The starting design was a 94-residue minibinder set against coenzyme PQQ synthesis protein D (PqqD) from Eubacteriales. All structures here came from modelling, and all effects on binding were computed from them rather than measured.

Target sequence: MAKSKENYLDYVPRHNVNFPWKEVNGRVEVRMENRGAVNRIAQKLFKRPAFSLIELDEFGSFVWKQIDGKRSIYEIGAAVKERFGDRAEPLYERLSGFAKTLHNQRFIVYENKIRKGK

Starting binder: SENESVREVELPLGTMRIYSFVAMPDEEAGLLEIRDFARTVRENPQAMAEFVRANLEALSPAARAEAIARLRRWLARGSRLYGVDFSAFFPLVQ

Predicted complex (target, then binder):
């Protein structure tokens, strides 16, 4: 379960430019558009969602704003601890899980993963 | 509203709230959308017809009738503007 998560702390995340975002009332909103011809057909003919807004809570919003393509998840954790203190614990388990969720949804990419291929 | 839905998702760090927005029912497809639809159908007509059929079958009878009416208009415009063969769709709009 937790055995495969230790490598995430060295990863350097950045926002995926395909998902614009803004801050509203202290909360980050990420815009997810369903693009492409097939999705446009589904949107207009069948009333499927054209886009979604994903509002992050206080913790998620702070972490999102720390993601800059320069700091590792470990370094971002230091900022999270400074801001939230003990409220962040267990810090790196929660942060790694959150980052994994964001990456699985493609909201972030990893710089050191991008450079890995030949 | 019918054009908006909200759900919450628990995450290891907290929660997120997802607001989903649909296209307005009577929005007319623009020229670029009709072109893209015609192009997609030209490239893969049977797959597109099957996709449309499956989505129509998932709708309530009233929503299906509305979607069929919209589809008819799209087929007419695409045929008129781009000459695409929409014969794969004819069973769906009868």
């Amino acid at each position: 379960m937790a055995k495969s998560k230790e490598n995430y702390l060295d990863y350097v995340p950045r926002h995926n430019v395909n998902f614009p975002w803004k801050e509203v009332n202290g909360r980050v909103e990420v815009r997810m558009e369903n693009r492409g011809a097939v999705n446009r057909i589904a949107q207009k003919l069948f009333k499927r969602p054209a886009f979604s807004l994903i509002e992050l809570d206080e913790f998620g919003s702070f972490v999102w704003k720390q993601i800059d393509g320069k700091r590792s998840i470990y370094e971002i954790g230091a900022a999270v601890k400074e801001r939230f203190g003990d409220r962040a614990e267990p810090l790196y388990e929660r942060l790694s899980g959150f980052a994994k969720t964001l990456h699985n949804q493609r909201f972030i990419v990893y710089e050191n993963k991008i450079r890995k291929g030949k | 509203s019918e054009n908006e839905s909200v759900r919450e998702v628990e995450l290891p760090l907290g929660t997120m709230r997802i607001y989903s927005f649909v296209a307005m029912p009577d929005e007319e497809a623009g020229l670029l959308e009709i072109r893209d639809f015609a192009r997609t159908v030209r490239e893969n007509p049977q797959a597109m017809a099957e996709f449309v059929r499956a989505n129509l079958e998932a709708l309530s009878p009233a929503a299906r009738a509305e979607a069929i009416a919209r589809l008819r208009r799209w087929l007419a415009r695409g045929s008129r503007l781009y000459g695409v063969d929409f014969s794969a769709f004819f069973p769906l709009v009868q």

The binder's second strand, T15 to F21, paired backbone to backbone with the target between A50 and D57. Just ahead of that strand, binder L11 and L13 leaned on the target helix carrying F98. The binder's three helices gathered around another target helix, covering the hydrophobic I41, L45 and F46 and forming salt bridges with nearby R40, K44 and K47. Each variant was compared with the parent sequence, meaning the best design up to that point.

The first mutation, V22I, lengthened a binder loop residue that rested against target K47 and P49. Predicted engagement of the target waned, and the valine stayed. The variant could not be placed with confidence, so it is only a guess that the site lacked room for an extra carbon.

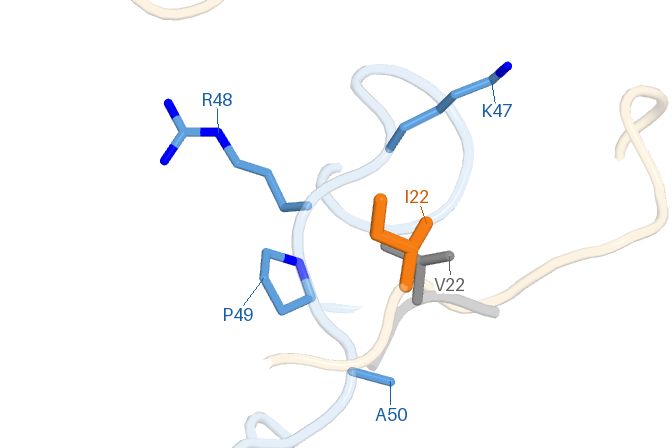
V22I beside target K47 and P49, with the old side chain in gray, the new one in orange and target residues in blue. In every panel, a dashed line is a polar contact in that particular model; the text goes by what most predictions agree on, which may be fewer bonds.

N55S shortened a residue in the binder's second helix that touched target F46 and hydrogen-bonded to R48. The computed verdict was unfavorable. No reliable pose emerged, though serine may have been too short to reach those partners.

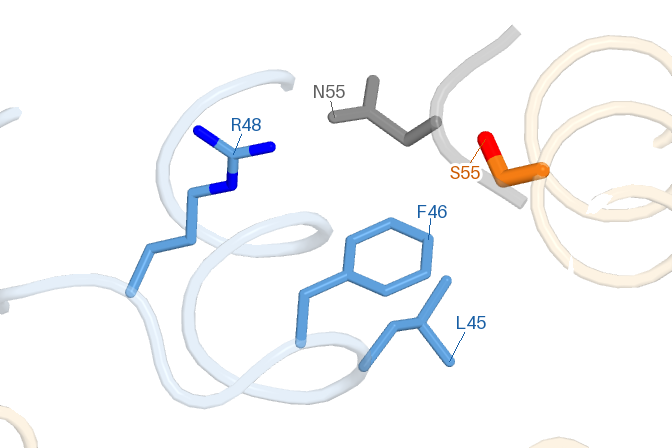
N55S with target L45, F46 and R48.

L13Y and V22D came together. Binder L13 had nestled among target F59, R94 and F98, while V22 lay against target K47 and P49. The pair was expected to impair engagement, and its placement was uncertain. A bulky ring at 13 or a charge at 22 could each have disturbed the packing, but their effects were not separated.

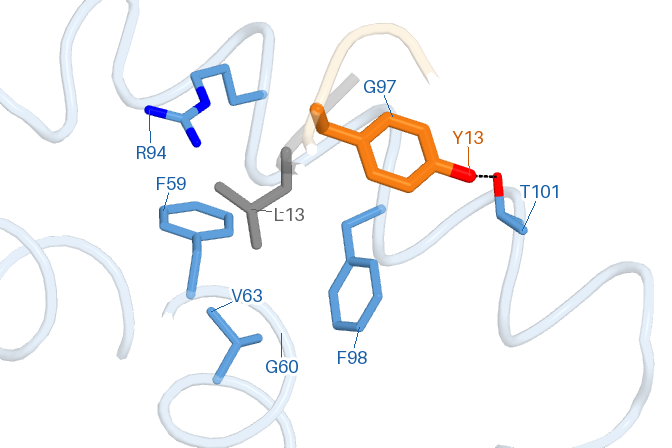
L13Y among target F59, V63, R94 and F98.

I18Y put an aromatic ring on the pairing strand, where isoleucine had touched target I54. Modelled engagement persisted about unchanged, and the parent sequence was kept. Tyrosine met I54 too, suggesting some tolerance for size here, while binder E33 lost its salt bridge to target K44.

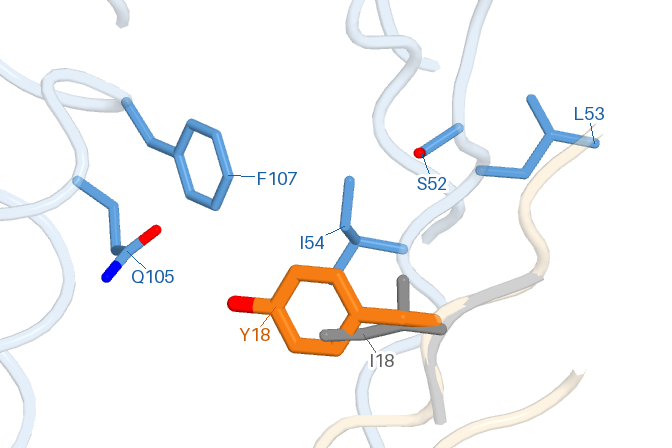
I18Y alongside target S52, L53 and I54.

R70H replaced an arginine in the binder's third helix that lay against target L45 and hydrogen-bonded to the backbone of K44 and L45. The prediction was unfavorable, with no dependable pose to inspect. Histidine probably could not match the reach of arginine, whose long side chain is well suited to donating hydrogen bonds to exposed carbonyls near a helix end.

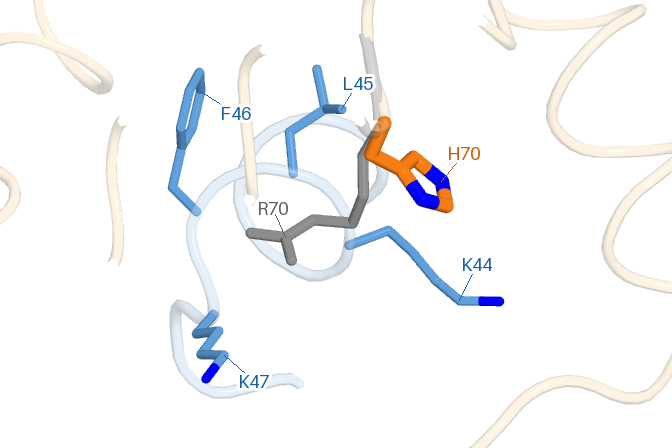
R70H laid onto the earlier design's pose, near target K44, L45, F46 and K47.

A29E added an acid to the binder's first helix, where alanine only grazed target K44. Engagement was predicted to be preserved, and the mutation was not carried forward. The glutamate found no lasting partner, and the bridge from binder E33 to K44 disappeared. Simply adding negative charge near a lysine was apparently not enough.

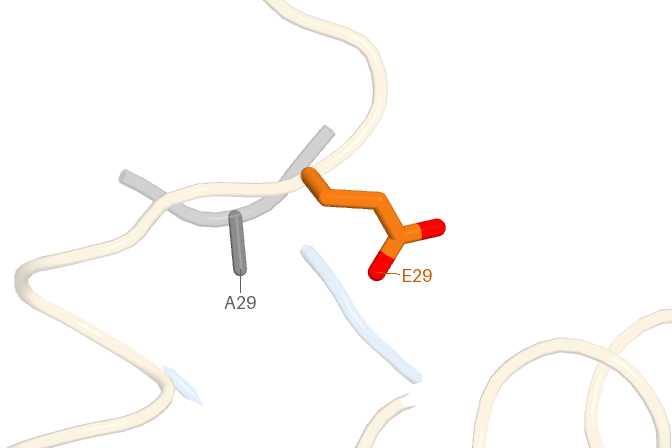
A29E, with the old binder laid onto the new pose and no target residue close enough to draw.

L11T placed a smaller, more polar residue on the binder's first strand, where leucine had contacted target F98 and T101. Predicted engagement intensified, and this variant became the parent sequence. Threonine only brushed F98, while a salt bridge appeared between binder D26 and target K47. The local contacts do not explain the gain, though threonine's preference for strands may have contributed.

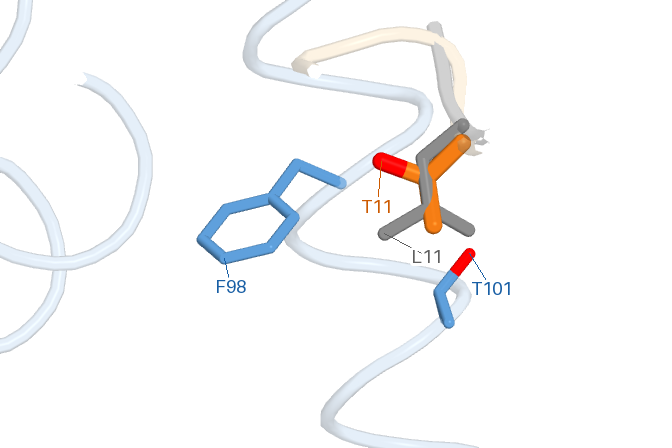
L11T next to target F98 and T101.

L13F and S20H were then combined. Binder L13 sat among target F59, V63, R94 and F98, with a backbone hydrogen bond to R94, and binder S20 touched target P49 and hydrogen-bonded to S52. The computed verdict went against the pair, for which no trustworthy pose was found. Either larger side chain might have crowded a snug site.

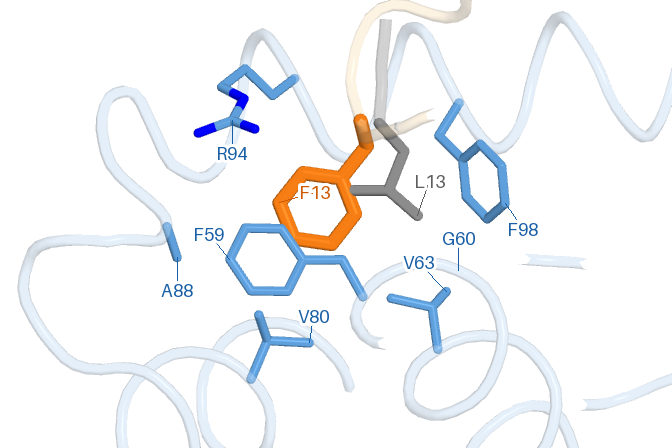
L13F surrounded by target F59, V63, R94 and F98.

Y19R changed a binder strand residue that both leaned on target L53 and paired with its backbone. Engagement was expected to be enhanced, and the mutation joined L11T in the parent sequence. Arginine kept the backbone hydrogen bond but gave up the packing. Its charge may have suited the nearby target acids E29 and E55, although this model showed no salt bridge to either.

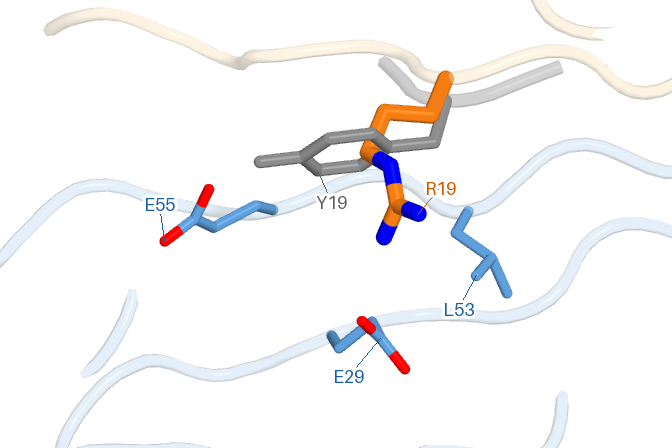
Y19R with target E29, L53 and E55.

E33A trimmed a residue in the binder's first helix that by now touched target K44 without a salt bridge. Modelled engagement strengthened, and the mutation was kept. Alanine still contacted K44, so the charge seems to have been dispensable, and alanine's strong helical preference may have steadied this segment.

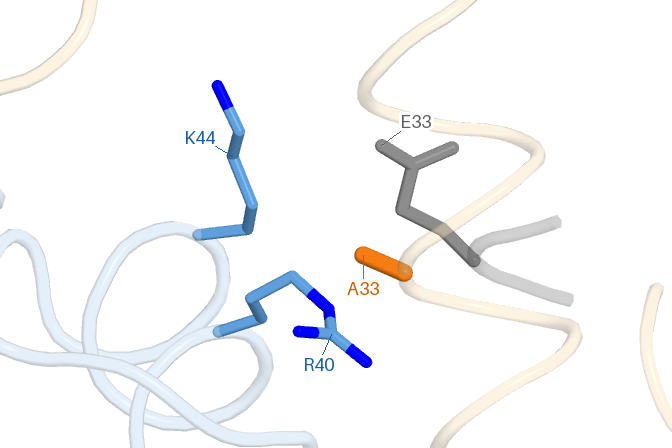
E33A near target R40 and K44.

N3D altered a loop residue near the binder's N terminus that had no consistent contact with the target. The predicted effect was neutral, leaving the parent sequence as it was. Aspartate likewise found no partner, which probably explains the indifference. Elsewhere, binder R19 formed a salt bridge with target E29, to no evident benefit.

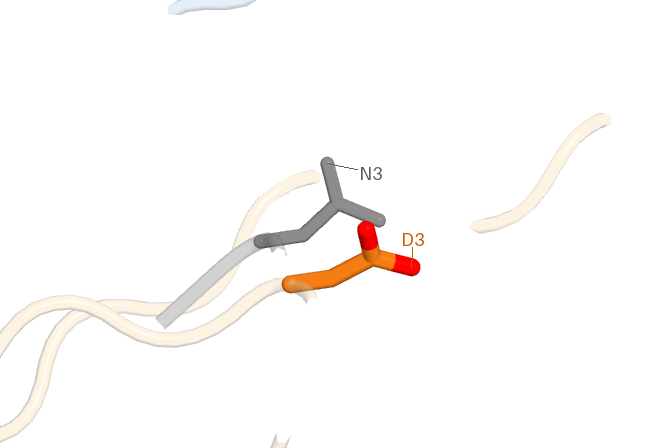
N3D, with no target residue near enough to be shown.

D36F replaced an aspartate in the binder's first helix that touched target A37 and formed a salt bridge with R40. The swap was predicted to impair engagement. The ring reached target A37, V38 and I41, and binder M24 and P25 picked up contacts, but binder A33 and L71 parted from target K44 and L45, respectively. The added packing apparently did not make up for these losses and the missing bridge.

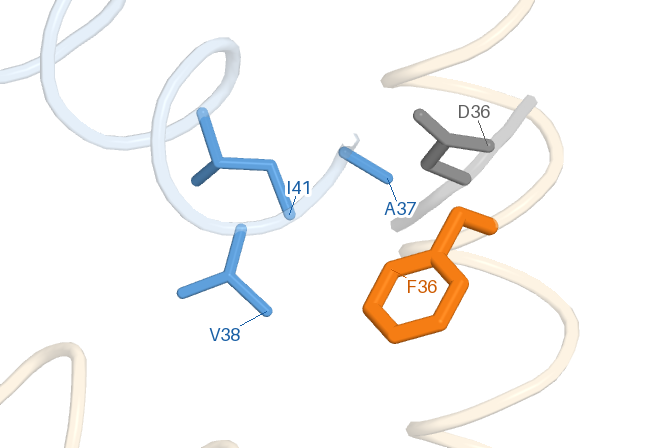
D36F by target A37, V38 and I41, with the old binder laid onto the new pose.

D36I exchanged the same aspartate, partner of target A37 and R40, for a branched hydrophobic residue. Computed engagement fell sharply. Isoleucine lay against target A37 and I41, and binder M48 and F51 gained contacts with target I41 and A42, respectively. Both substitutions at 36 removed the bridge to R40, suggesting that it mattered more than extra hydrophobic contact. Isoleucine's branching close to the backbone, less comfortable in a helix, may have added to the cost.

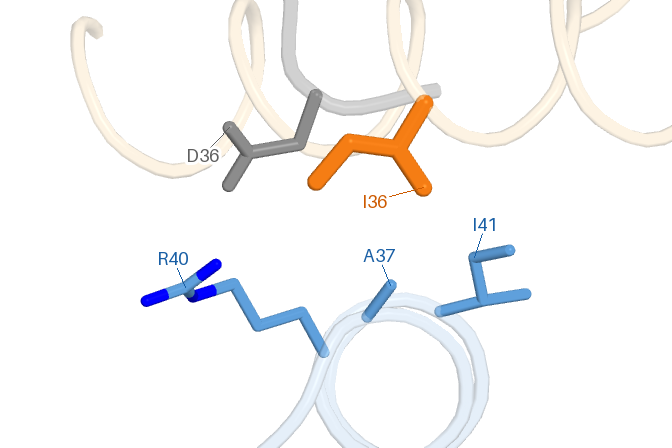
D36I with target A37, R40 and I41.

G30E and T40L changed the binder's first helix together. Glycine had made no regular contact, and threonine had only skimmed target A37 and I41. The predicted verdict was favorable, and both mutations entered the parent sequence. E30 lightly touched target K44, L40 grazed target A37, V38 and I41, and binder F51 settled against target A42 and F46. Both new residues favor helices more than the old ones, so a firmer helix is plausible, but neither can be credited alone.

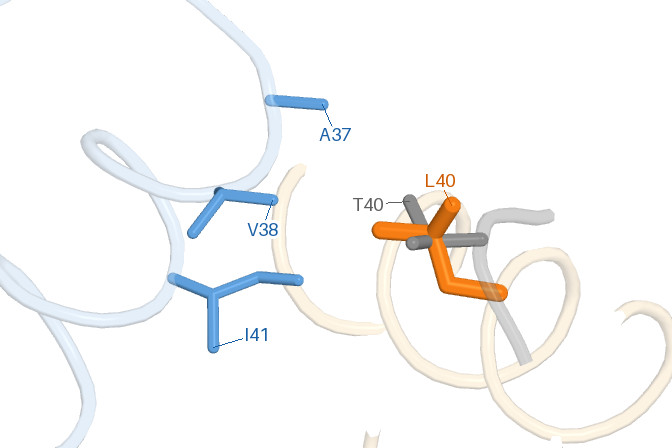
T40L facing target A37, V38 and I41.

T15S and F21R altered the two ends of the pairing strand. Binder T15 had hydrogen-bonded with target D57, while F21 had paired with the backbone of target A50 and F51 and rested its ring on target F51 and L53. Engagement was expected to be severely impaired. The hydrogen bonds survived at both ends, but arginine lost the contact with L53, and the binder's own F51 left target A42. Losing the aromatic ring seems the likelier cause, although T15S was not tested separately.

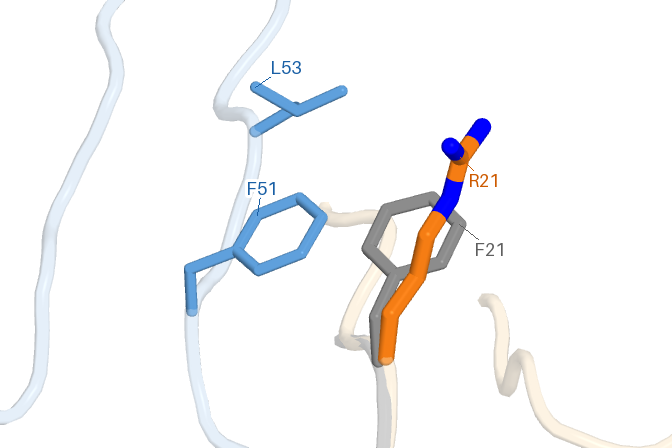
F21R against target F51 and L53.

L56R introduced a charge in the binder's second helix, where leucine had pressed against target F46. Predicted engagement held roughly steady, and the mutation was not adopted. Arginine made only glancing contact with F46, and binder F51 lost touch with that ring. Other binder residues around F46 may have cushioned the change.

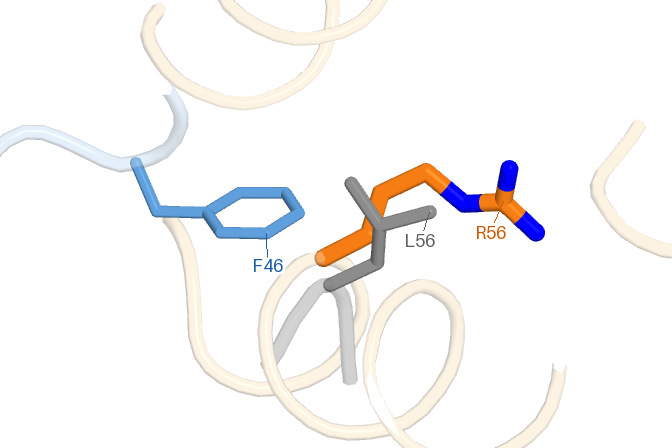
L56R beside target F46.

The best design overall carried L11T, Y19R, G30E, E33A and T40L. Its predicted binding was far better than that of the starting design, and its interface was modelled with confidence.

Final binder: SENESVREVETPLGTMRIRSFVAMPDEEAELLAIRDFARLVRENPQAMAEFVRANLEALSPAARAEAIARLRRWLARGSRLYGVDFSAFFPLVQ

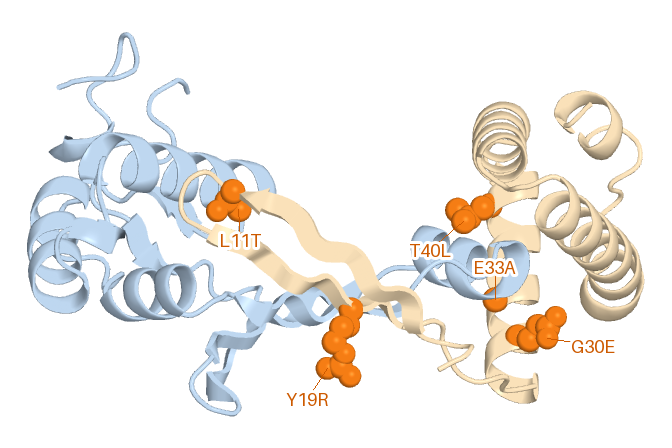
The whole final complex, with the target in pale blue, the binder in pale orange and side chains that differ from the start as orange spheres.

For this target, the predictions favor a binder strand, here residues 15 to 21, that pairs with the backbone from target A50 to D57. Along it they favor arginine over tyrosine at 19 and probably an aromatic ring at 21, while 18 accepts isoleucine or tyrosine. Nearby, they prefer threonine to leucine at 11 and valine to isoleucine at 22. Binder L13, tucked among target F59, V63 and F98, and the small S20 seem best left unenlarged, though both were changed only alongside other mutations.

Around target I41, L45 and F46, the models favor a hydrophobic cover, supplied by binder F37, F51, V52, L71 and W74, and edged with specific polar residues: an acid at 36 for target R40, asparagine at 55 beside target F46, and arginine at 70 for the backbone of target L45. Helix-friendly residues appear to suit binder positions 30, 33 and 40. The changes to avoid, by these predictions, are shortening the side chains at 55 and 70, crowding the loops that flank the pairing strand, and trading the salt bridge at 36 for more hydrophobic contact.